Nanobody design review: a DUF7716 domain-containing protein

The target was a DUF7716 domain-containing protein from Rubinisphaera italica. Every structure and binding outcome here was computed, and none was measured.

Target sequence: MRLSDVLDVAGEFQWSDALYLPINTAFTLNTPAIVYDPDDVVDDGQETPVFPSENGMVYVLGINTVQEILSNLNQQKPECTADDKLKALNHYVLNDAFICLN

Starting nanobody: QVQLVESGGGLAQAGGSLRLSCAASGRTFDIYLMAWFRQPPGKEREFVAAGRRNSGKTYYADSVKGRFTISRDNAKNTVYLQMNSLKPEDTAVYYCAAQRRPGKRTEENFDYWGQGTQVTVSS

Predicted complex (target, then binder):
């Protein structure tokens, strides 16, 4: 999936899943993304499941947190664009805080 | 930011029971896993038990398996540690801790810590 697809349909994923994105890249709407169960690991201490790891991806956020980011954004801008969603996600990842659109 | 507050510690007799609580506040949706650690007198802090916030998965140190049970109430953002069949070697300061992302359950991988609550088990 693309990151834009994940952000568009974030509410349709299991909230217990996680968002995985490529290592060391700026996130764009076309960034390849995996939504996957972070608990699907072989070793108890394993950070990343095989499927995201084999695709060069790392844990970014829980889907529940993505949903909270988008809910917060929608309260500020009810008709938000795909770019608005991306900015809100990037802001949260970078600043550990919800975006403020004023 | 997440704040963790432990309660329920105290004095127990060997063979007795105690129930610890850890209440989380703040951005609790950021929590991946909540755990209990303990620091026995004169020893390093050690892992006791953990539970995933978003699933039913739980983890226990071998020394407490079968005697301690971790549970949670997500509506109250609270994790409990039911300690049964207590032994004098369970005497320690018990700490609540939280991880924001998957990782080994060693203390350097926990982002938030409570103040600790004393548990003393007399023979």
């Amino acid at each position: 999936m693309r990151l834009s697809d994940v952000l568009d349909v974030a509410g349709e994923f299991q909230w217990s899943d996680a968002l995985y994105l490529p290592i060391n890249t700026a996130f764009t709407l076309n960034t390849p993304a995996i939504v996957y169960d972070p608990d699907d690991v072989v070793d108890d201490g394993q950070e990343t499941p095989v499927f995201p790891s084999e695709n060069g991806m790392v844990y970014v956020l829980g889907i529940n947190t993505v949903q909270e980011i988008l809910s917060n954004l929608n309260q500020q801008k009810p008709e938000c664009t795909a770019d608005d969603k991306l900015k809100a996600l990037n802001h949260y990842v970078l600043n550990d805080a919800f975006i403020c659109l004023n | 930011q997440v704040q963790l507050v432990e309660s329920g510690g105290g004095l127990a007799q060997a063979g007795g029971s105690l129930r610890l609580s850890c209440a989380a506040s703040g951005r609790t949706f950021d929590i991946y896993l909540m755990a209990w650690f303990r620091q026995p007198p004169g020893k390093e802090r050690e892992f006791v038990a953990a539970g995933r916030r978003n699933s039913g998965k739980t983890y226990y140190a071998d020394s407490v398996k079968g005697r301690f049970t971790i549970s949670r109430d997500n509506a109250k953002n609270t994790v409990y540690l039911q300690m049964n069949s207590l032994k004098p070697e369970d005497t320690a300061v018990y700490y609540c801790a939280a991880q924001r992302r998957p990782g080994k359950r060693t203390e350097e991988n926990f982002d938030y810590w409570g103040q600790g609550t004393q548990v003393t088990v007399s023979s």

The target site combined acidic loop residues (D39, D44, D96), a helical patch (N64, T65, E68, Y92) and exposed rings (W15, P38, Y59, F98). Numbering is sequential along each chain, with no antibody scheme. All mutations were in the binder, and the baseline was the best design so far, initially the starting nanobody.

1. The R53→Q + P102→L + K104→N substitutions sharply reduced predicted affinity. Binder P102 in CDR3 had rested against target Y59, while R53 and K104 only grazed the target. The mutant could not be placed reliably. Losing proline's rigidity or positive charge near an acidic site may have hurt, but the causes were not separated.

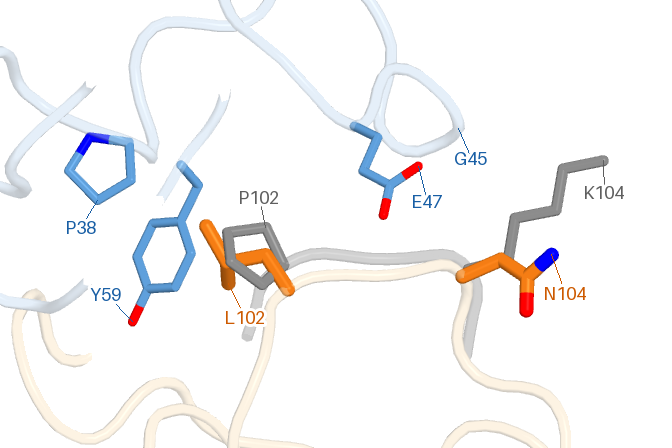
P102→L and K104→N near target P38, G45, E47 and Y59, with old side chains gray, new ones orange and target residues blue. Only one of the repeated predictions is pictured each time, with dashes for its possible hydrogen bonds; the text goes by what most predictions agree on, which may be fewer bonds.

2. With I31→L + R105→L, predicted binding stayed put, and the baseline was kept. Binder position 31 made no steady contact either way. In CDR3, R105's salt bridge and hydrogen bond to target D44 gave way to leucine packing against Q46. Binder Y32 lost its hydrogen bond to target D39 and gained contact with target Y59. Those polar links seemed replaceable.

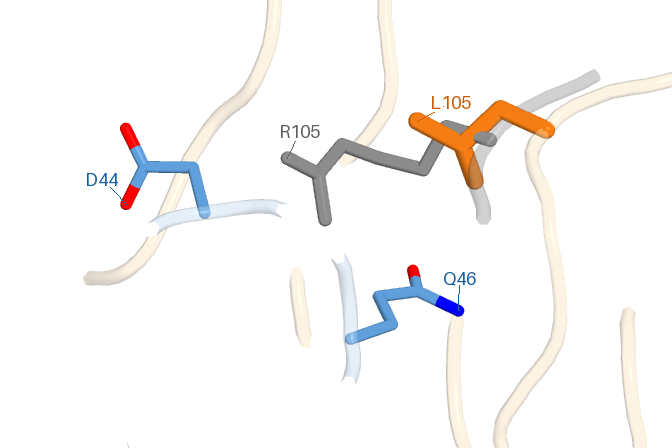
R105→L beside target D44 and Q46.

3. Y32→H + R101→F seemed to hurt predicted binding. Binder Y32 in CDR1 had leaned on target P38 and hydrogen-bonded to D39, and R101 in CDR3 had lain against target Y59. No dependable pose emerged. Histidine's smaller, more polar ring may have suited proline less well, though either mutation could have been responsible.

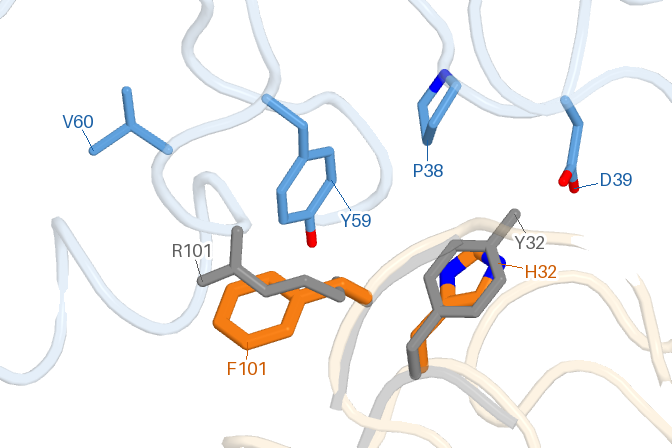
Y32→H and R101→F with target P38, D39, Y59 and V60.

4. For predicted binding, R27→A + R100→N + R105→L was very harmful. Binder R27 and R100 had both formed salt bridges with target D96, and R27 also hydrogen-bonded to its backbone and to Y92. The mutant's placement was uncertain. Since R105→L had been tolerated in mutant 2, stripping the positive charge around D96 was the likelier cause.

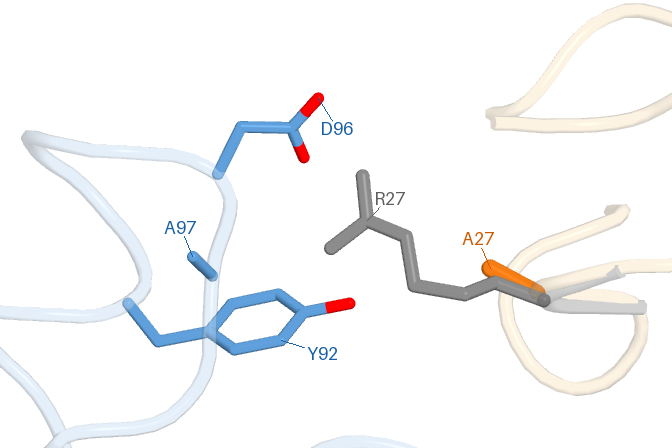
R27→A, laid onto the baseline pose, near target Y92, D96 and A97.

5. Modelling suggested that R101→L greatly hindered recognition of the target. The binder arginine's contact with target Y59 was not replaced by any trustworthy arrangement. Arginine can lay its long chain and flat, charged tip along an aromatic ring. The results with leucine here and phenylalanine in mutant 3 suggested that hydrophobicity alone was insufficient.

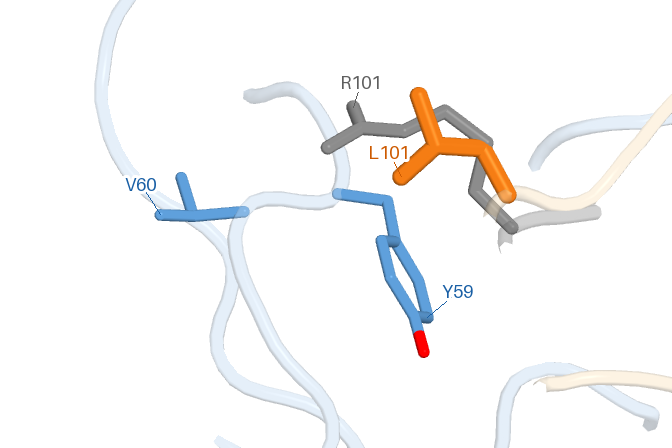
R101→L next to target Y59 and V60.

6. With Y32→G, predicted affinity fell far below the baseline. Glycine removed both the binder ring that met target P38 and the hydroxyl that reached D39, and the complex was no longer well defined. An empty space or a looser CDR1 could have explained the loss.

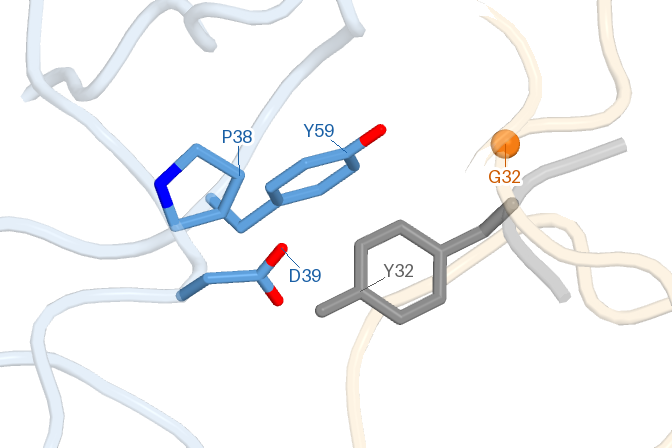
Y32→G facing target P38, D39 and Y59.

7. The F29→S + N54→G substitutions reduced predicted affinity. Binder F29 in CDR1 had nestled against target T65, E68 and F98. N54 in CDR2 had touched target W15 and S16 and hydrogen-bonded to N64. No reliable pose remained. Both mutations removed packing surface, and their effects could not be told apart.

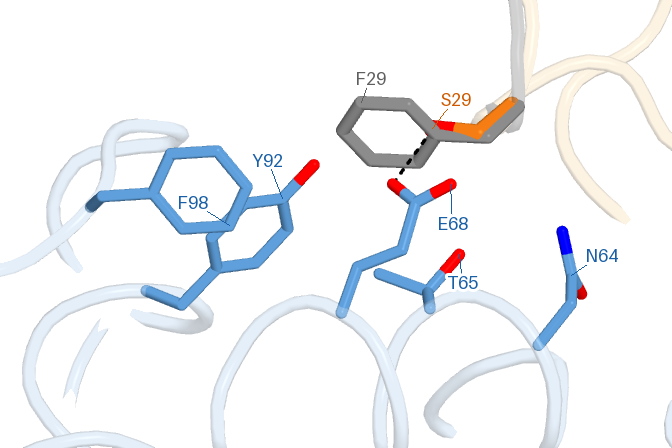
F29→S among target N64, T65, E68, Y92 and F98.

8. With R53→K + N54→F + R100→G, predicted binding went down steeply, and the docking became unclear. Binder R53 had only brushed target W15 and N64. Phenylalanine may have been too bulky for N54's place beside target W15 and S16, while glycine gave up R100's salt bridge to target D96 and may have loosened CDR3.

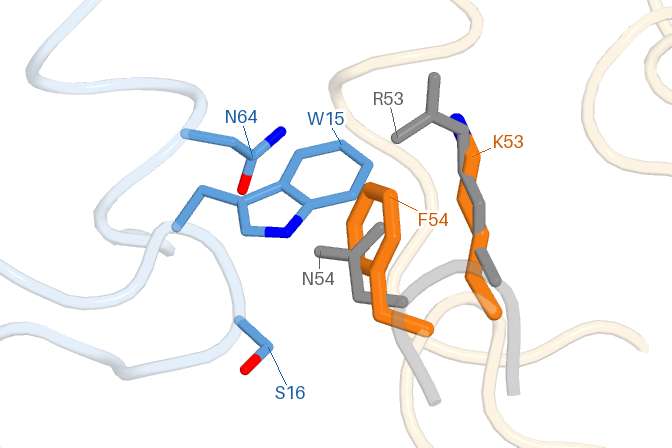
N54→F and R53→K near target W15, S16 and N64.

9. Y59→K + P102→M seemed to hurt predicted binding badly. Binder Y59 in CDR2 had sat against target D44, and binder P102 against the target's own Y59. Although lysine could in principle pair with D44, no convincing complex formed. As in mutant 1, a large loss accompanied replacement of the proline, but neither mutant isolated it.

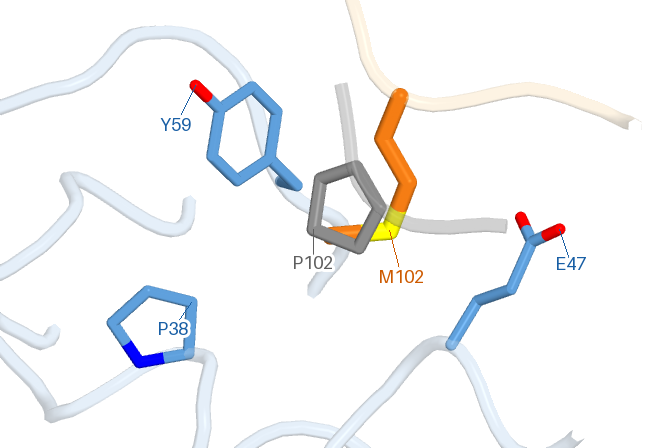
P102→M near target P38, E47 and Y59.

10. For predicted binding, Y32→F was beneficial, and it became the baseline. The binder ring stayed against target P38 while the hydrogen bond to D39 disappeared. Binder K104 also gained a backbone-to-backbone hydrogen bond with target G45. Alongside the histidine and glycine results, this suggested that the position needed a nonpolar ring and could spare the hydroxyl.

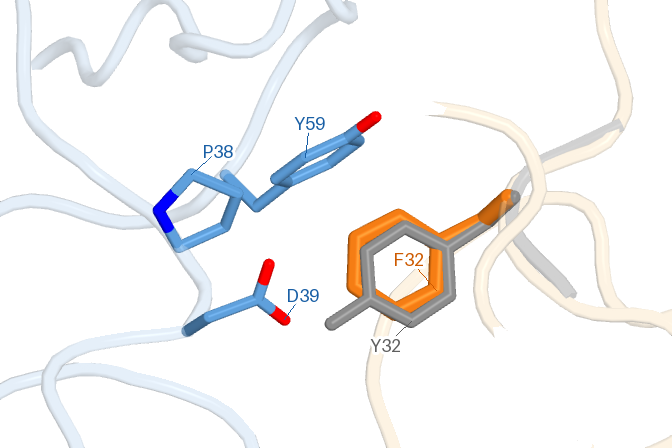
Y32→F with target P38, D39 and Y59.

11. Modelling suggested that N54→A + Y59→N + R105→L enhanced recognition, and all were carried forward. Binder A54 kept the contact with target W15 and S16 but lost the hydrogen bond to N64. Neighbouring R53 took up that bond and settled against W15. Binder N59 added a hydrogen bond to target D44, whereas L105 gave up the salt bridge there and made no lasting contact. Binder F29's backbone hydrogen bond moved from target N64 to T65, and binder K57 let go of D39. The small alanine may have allowed CDR2 to reseat, but no mutation could be credited alone.

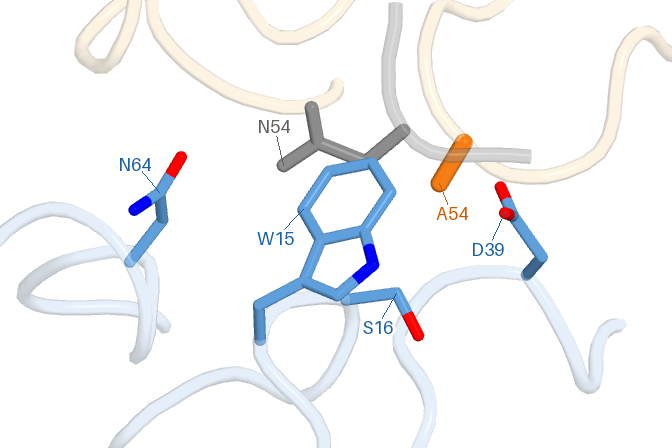
N54→A beside target W15, S16, D39 and N64.

12. With R100→V + Y112→R, predicted affinity rose above the baseline, and both were adopted. Binder V100 surrendered the salt bridge to target D96 and only skimmed target Y59. Further along CDR3, R112 formed a salt bridge to D96 where tyrosine had made no steady contact. Unlike mutants 4 and 8, this one replaced the lost charge, perhaps at a better angle.

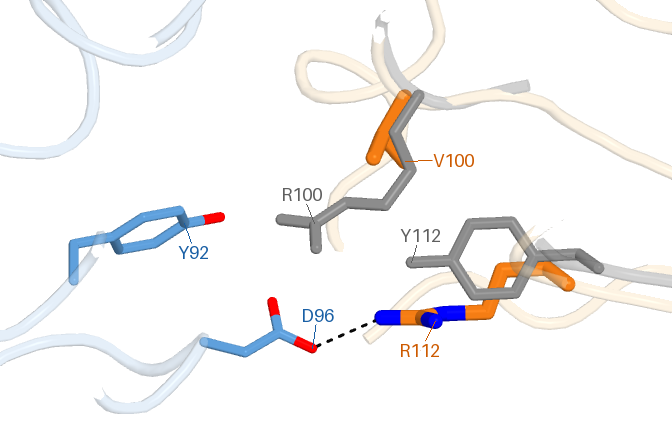
R100→V and Y112→R near target Y92 and D96.

13. The R27→Y + K57→D + G103→N substitutions sharply reduced predicted affinity, leaving the pose unresolved. Binder R27 had engaged target Y92 and D96, K57 by then had a salt bridge to target D44, and G103 lay just within reach of target E47. Tyrosine could not supply R27's charge, and aspartate probably repelled D44, though neither was tested alone.

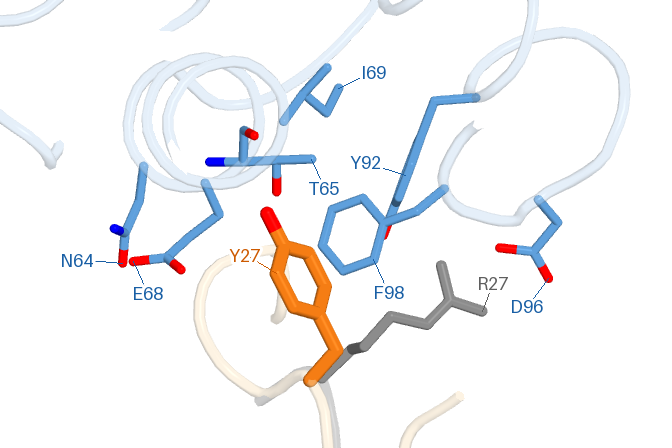
R27→Y, laid onto the baseline pose, with target residues including E68, Y92, D96 and F98.

14. With V100→F, predicted binding went down. Like valine, the binder's phenylalanine made only glancing contact with target Y59, and the salt bridge from binder K57 to target D44 was lost. The larger ring may have shifted the loops, but its own contacts did not explain the result.

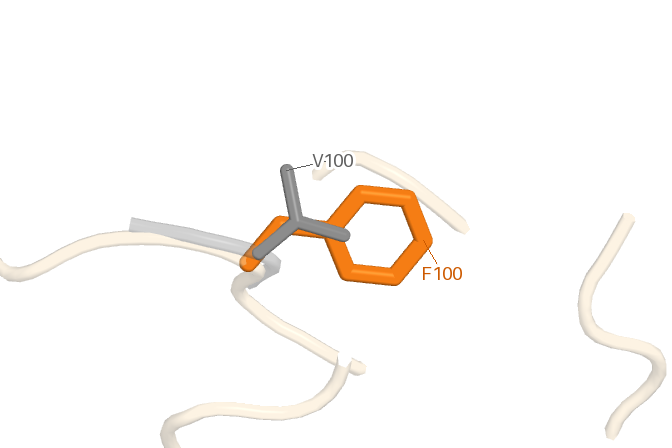
V100→F, with no target residue close enough to be drawn.

15. F29→P + D30→A + S55→G seemed to hurt predicted binding severely, and no credible pose was found. Proline removed binder F29's ring from the helical patch, along with the backbone NH available for bonding to target T65. Binder D30 had hydrogen-bonded to target T65 and Y92, and S55 to D39. Any relief of repulsion between binder D30 and target D96 apparently failed to offset these losses.

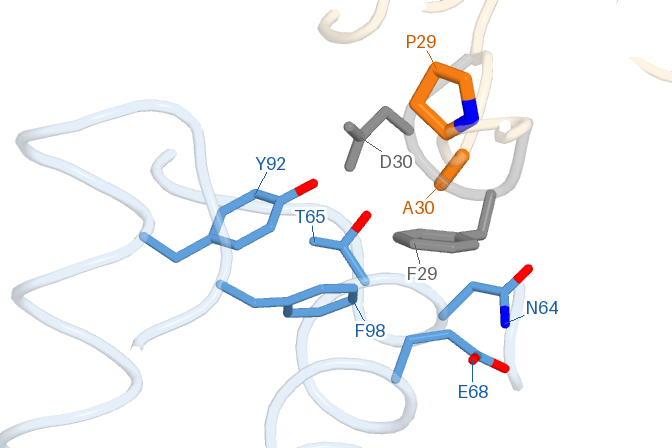
F29→P and D30→A, laid onto the baseline pose, near target N64, T65, E68, Y92 and F98.

16. For predicted binding, F29→H was very harmful. Binder F29 had fitted against target N64, T65, E68 and F98, whereas the histidine mutant had no well-defined placement. Consistent with the serine and proline mutants, this suggested that the patch needed a large nonpolar side chain, and that a polar ring would not do.

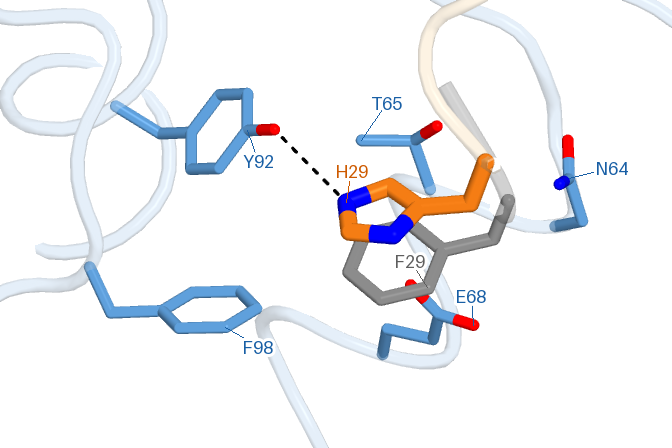
F29→H among target N64, T65, E68, Y92 and F98.

The best design was mutant 12, carrying Y32→F + N54→A + Y59→N + R100→V + R105→L + Y112→R. Its predicted binding was far better than the starting nanobody's, and its modelled interface was confident.

Final sequence: QVQLVESGGGLAQAGGSLRLSCAASGRTFDIFLMAWFRQPPGKEREFVAAGRRASGKTNYADSVKGRFTISRDNAKNTVYLQMNSLKPEDTAVYYCAAQVRPGKLTEENFDRWGQGTQVTVSS

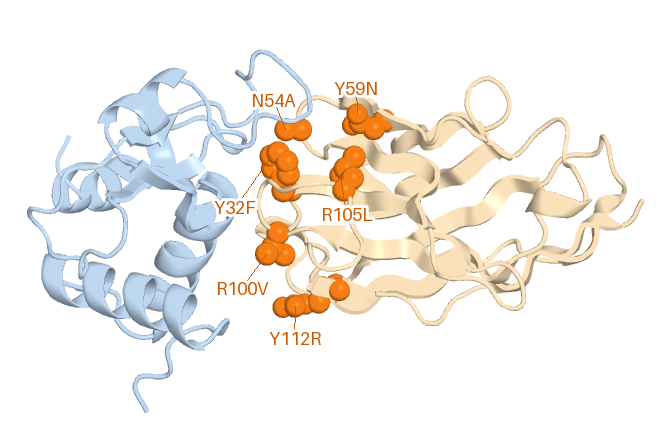
The final complex, with the target pale blue, the binder pale orange and side chains that differ from the start as orange spheres.

Overall, the predictions favored nonpolar rings supported by well-placed positive charges. The clearest evidence was for binder F29 against the target's helical patch and F98, binder F32 against target P38, and binder R101 against target Y59, alongside P102. In the best model, binder R27 and R112 paired with target D96, R52 and S55 with D39, and K57 and N59 with D44. Binder D30 bonded to target T65 and Y92, while R53 and a small A54 met target W15. These latter preferences rested on modelled contacts and combined mutations, so they were less certain.

The predictions argued against smaller or more polar residues at binder positions 29 and 32, leucine at 101 and a bulky ring at 100. More tentatively, they disfavored replacing binder P102, placing an acid opposite target D44, or removing a positive charge from beside target D96 without supplying another.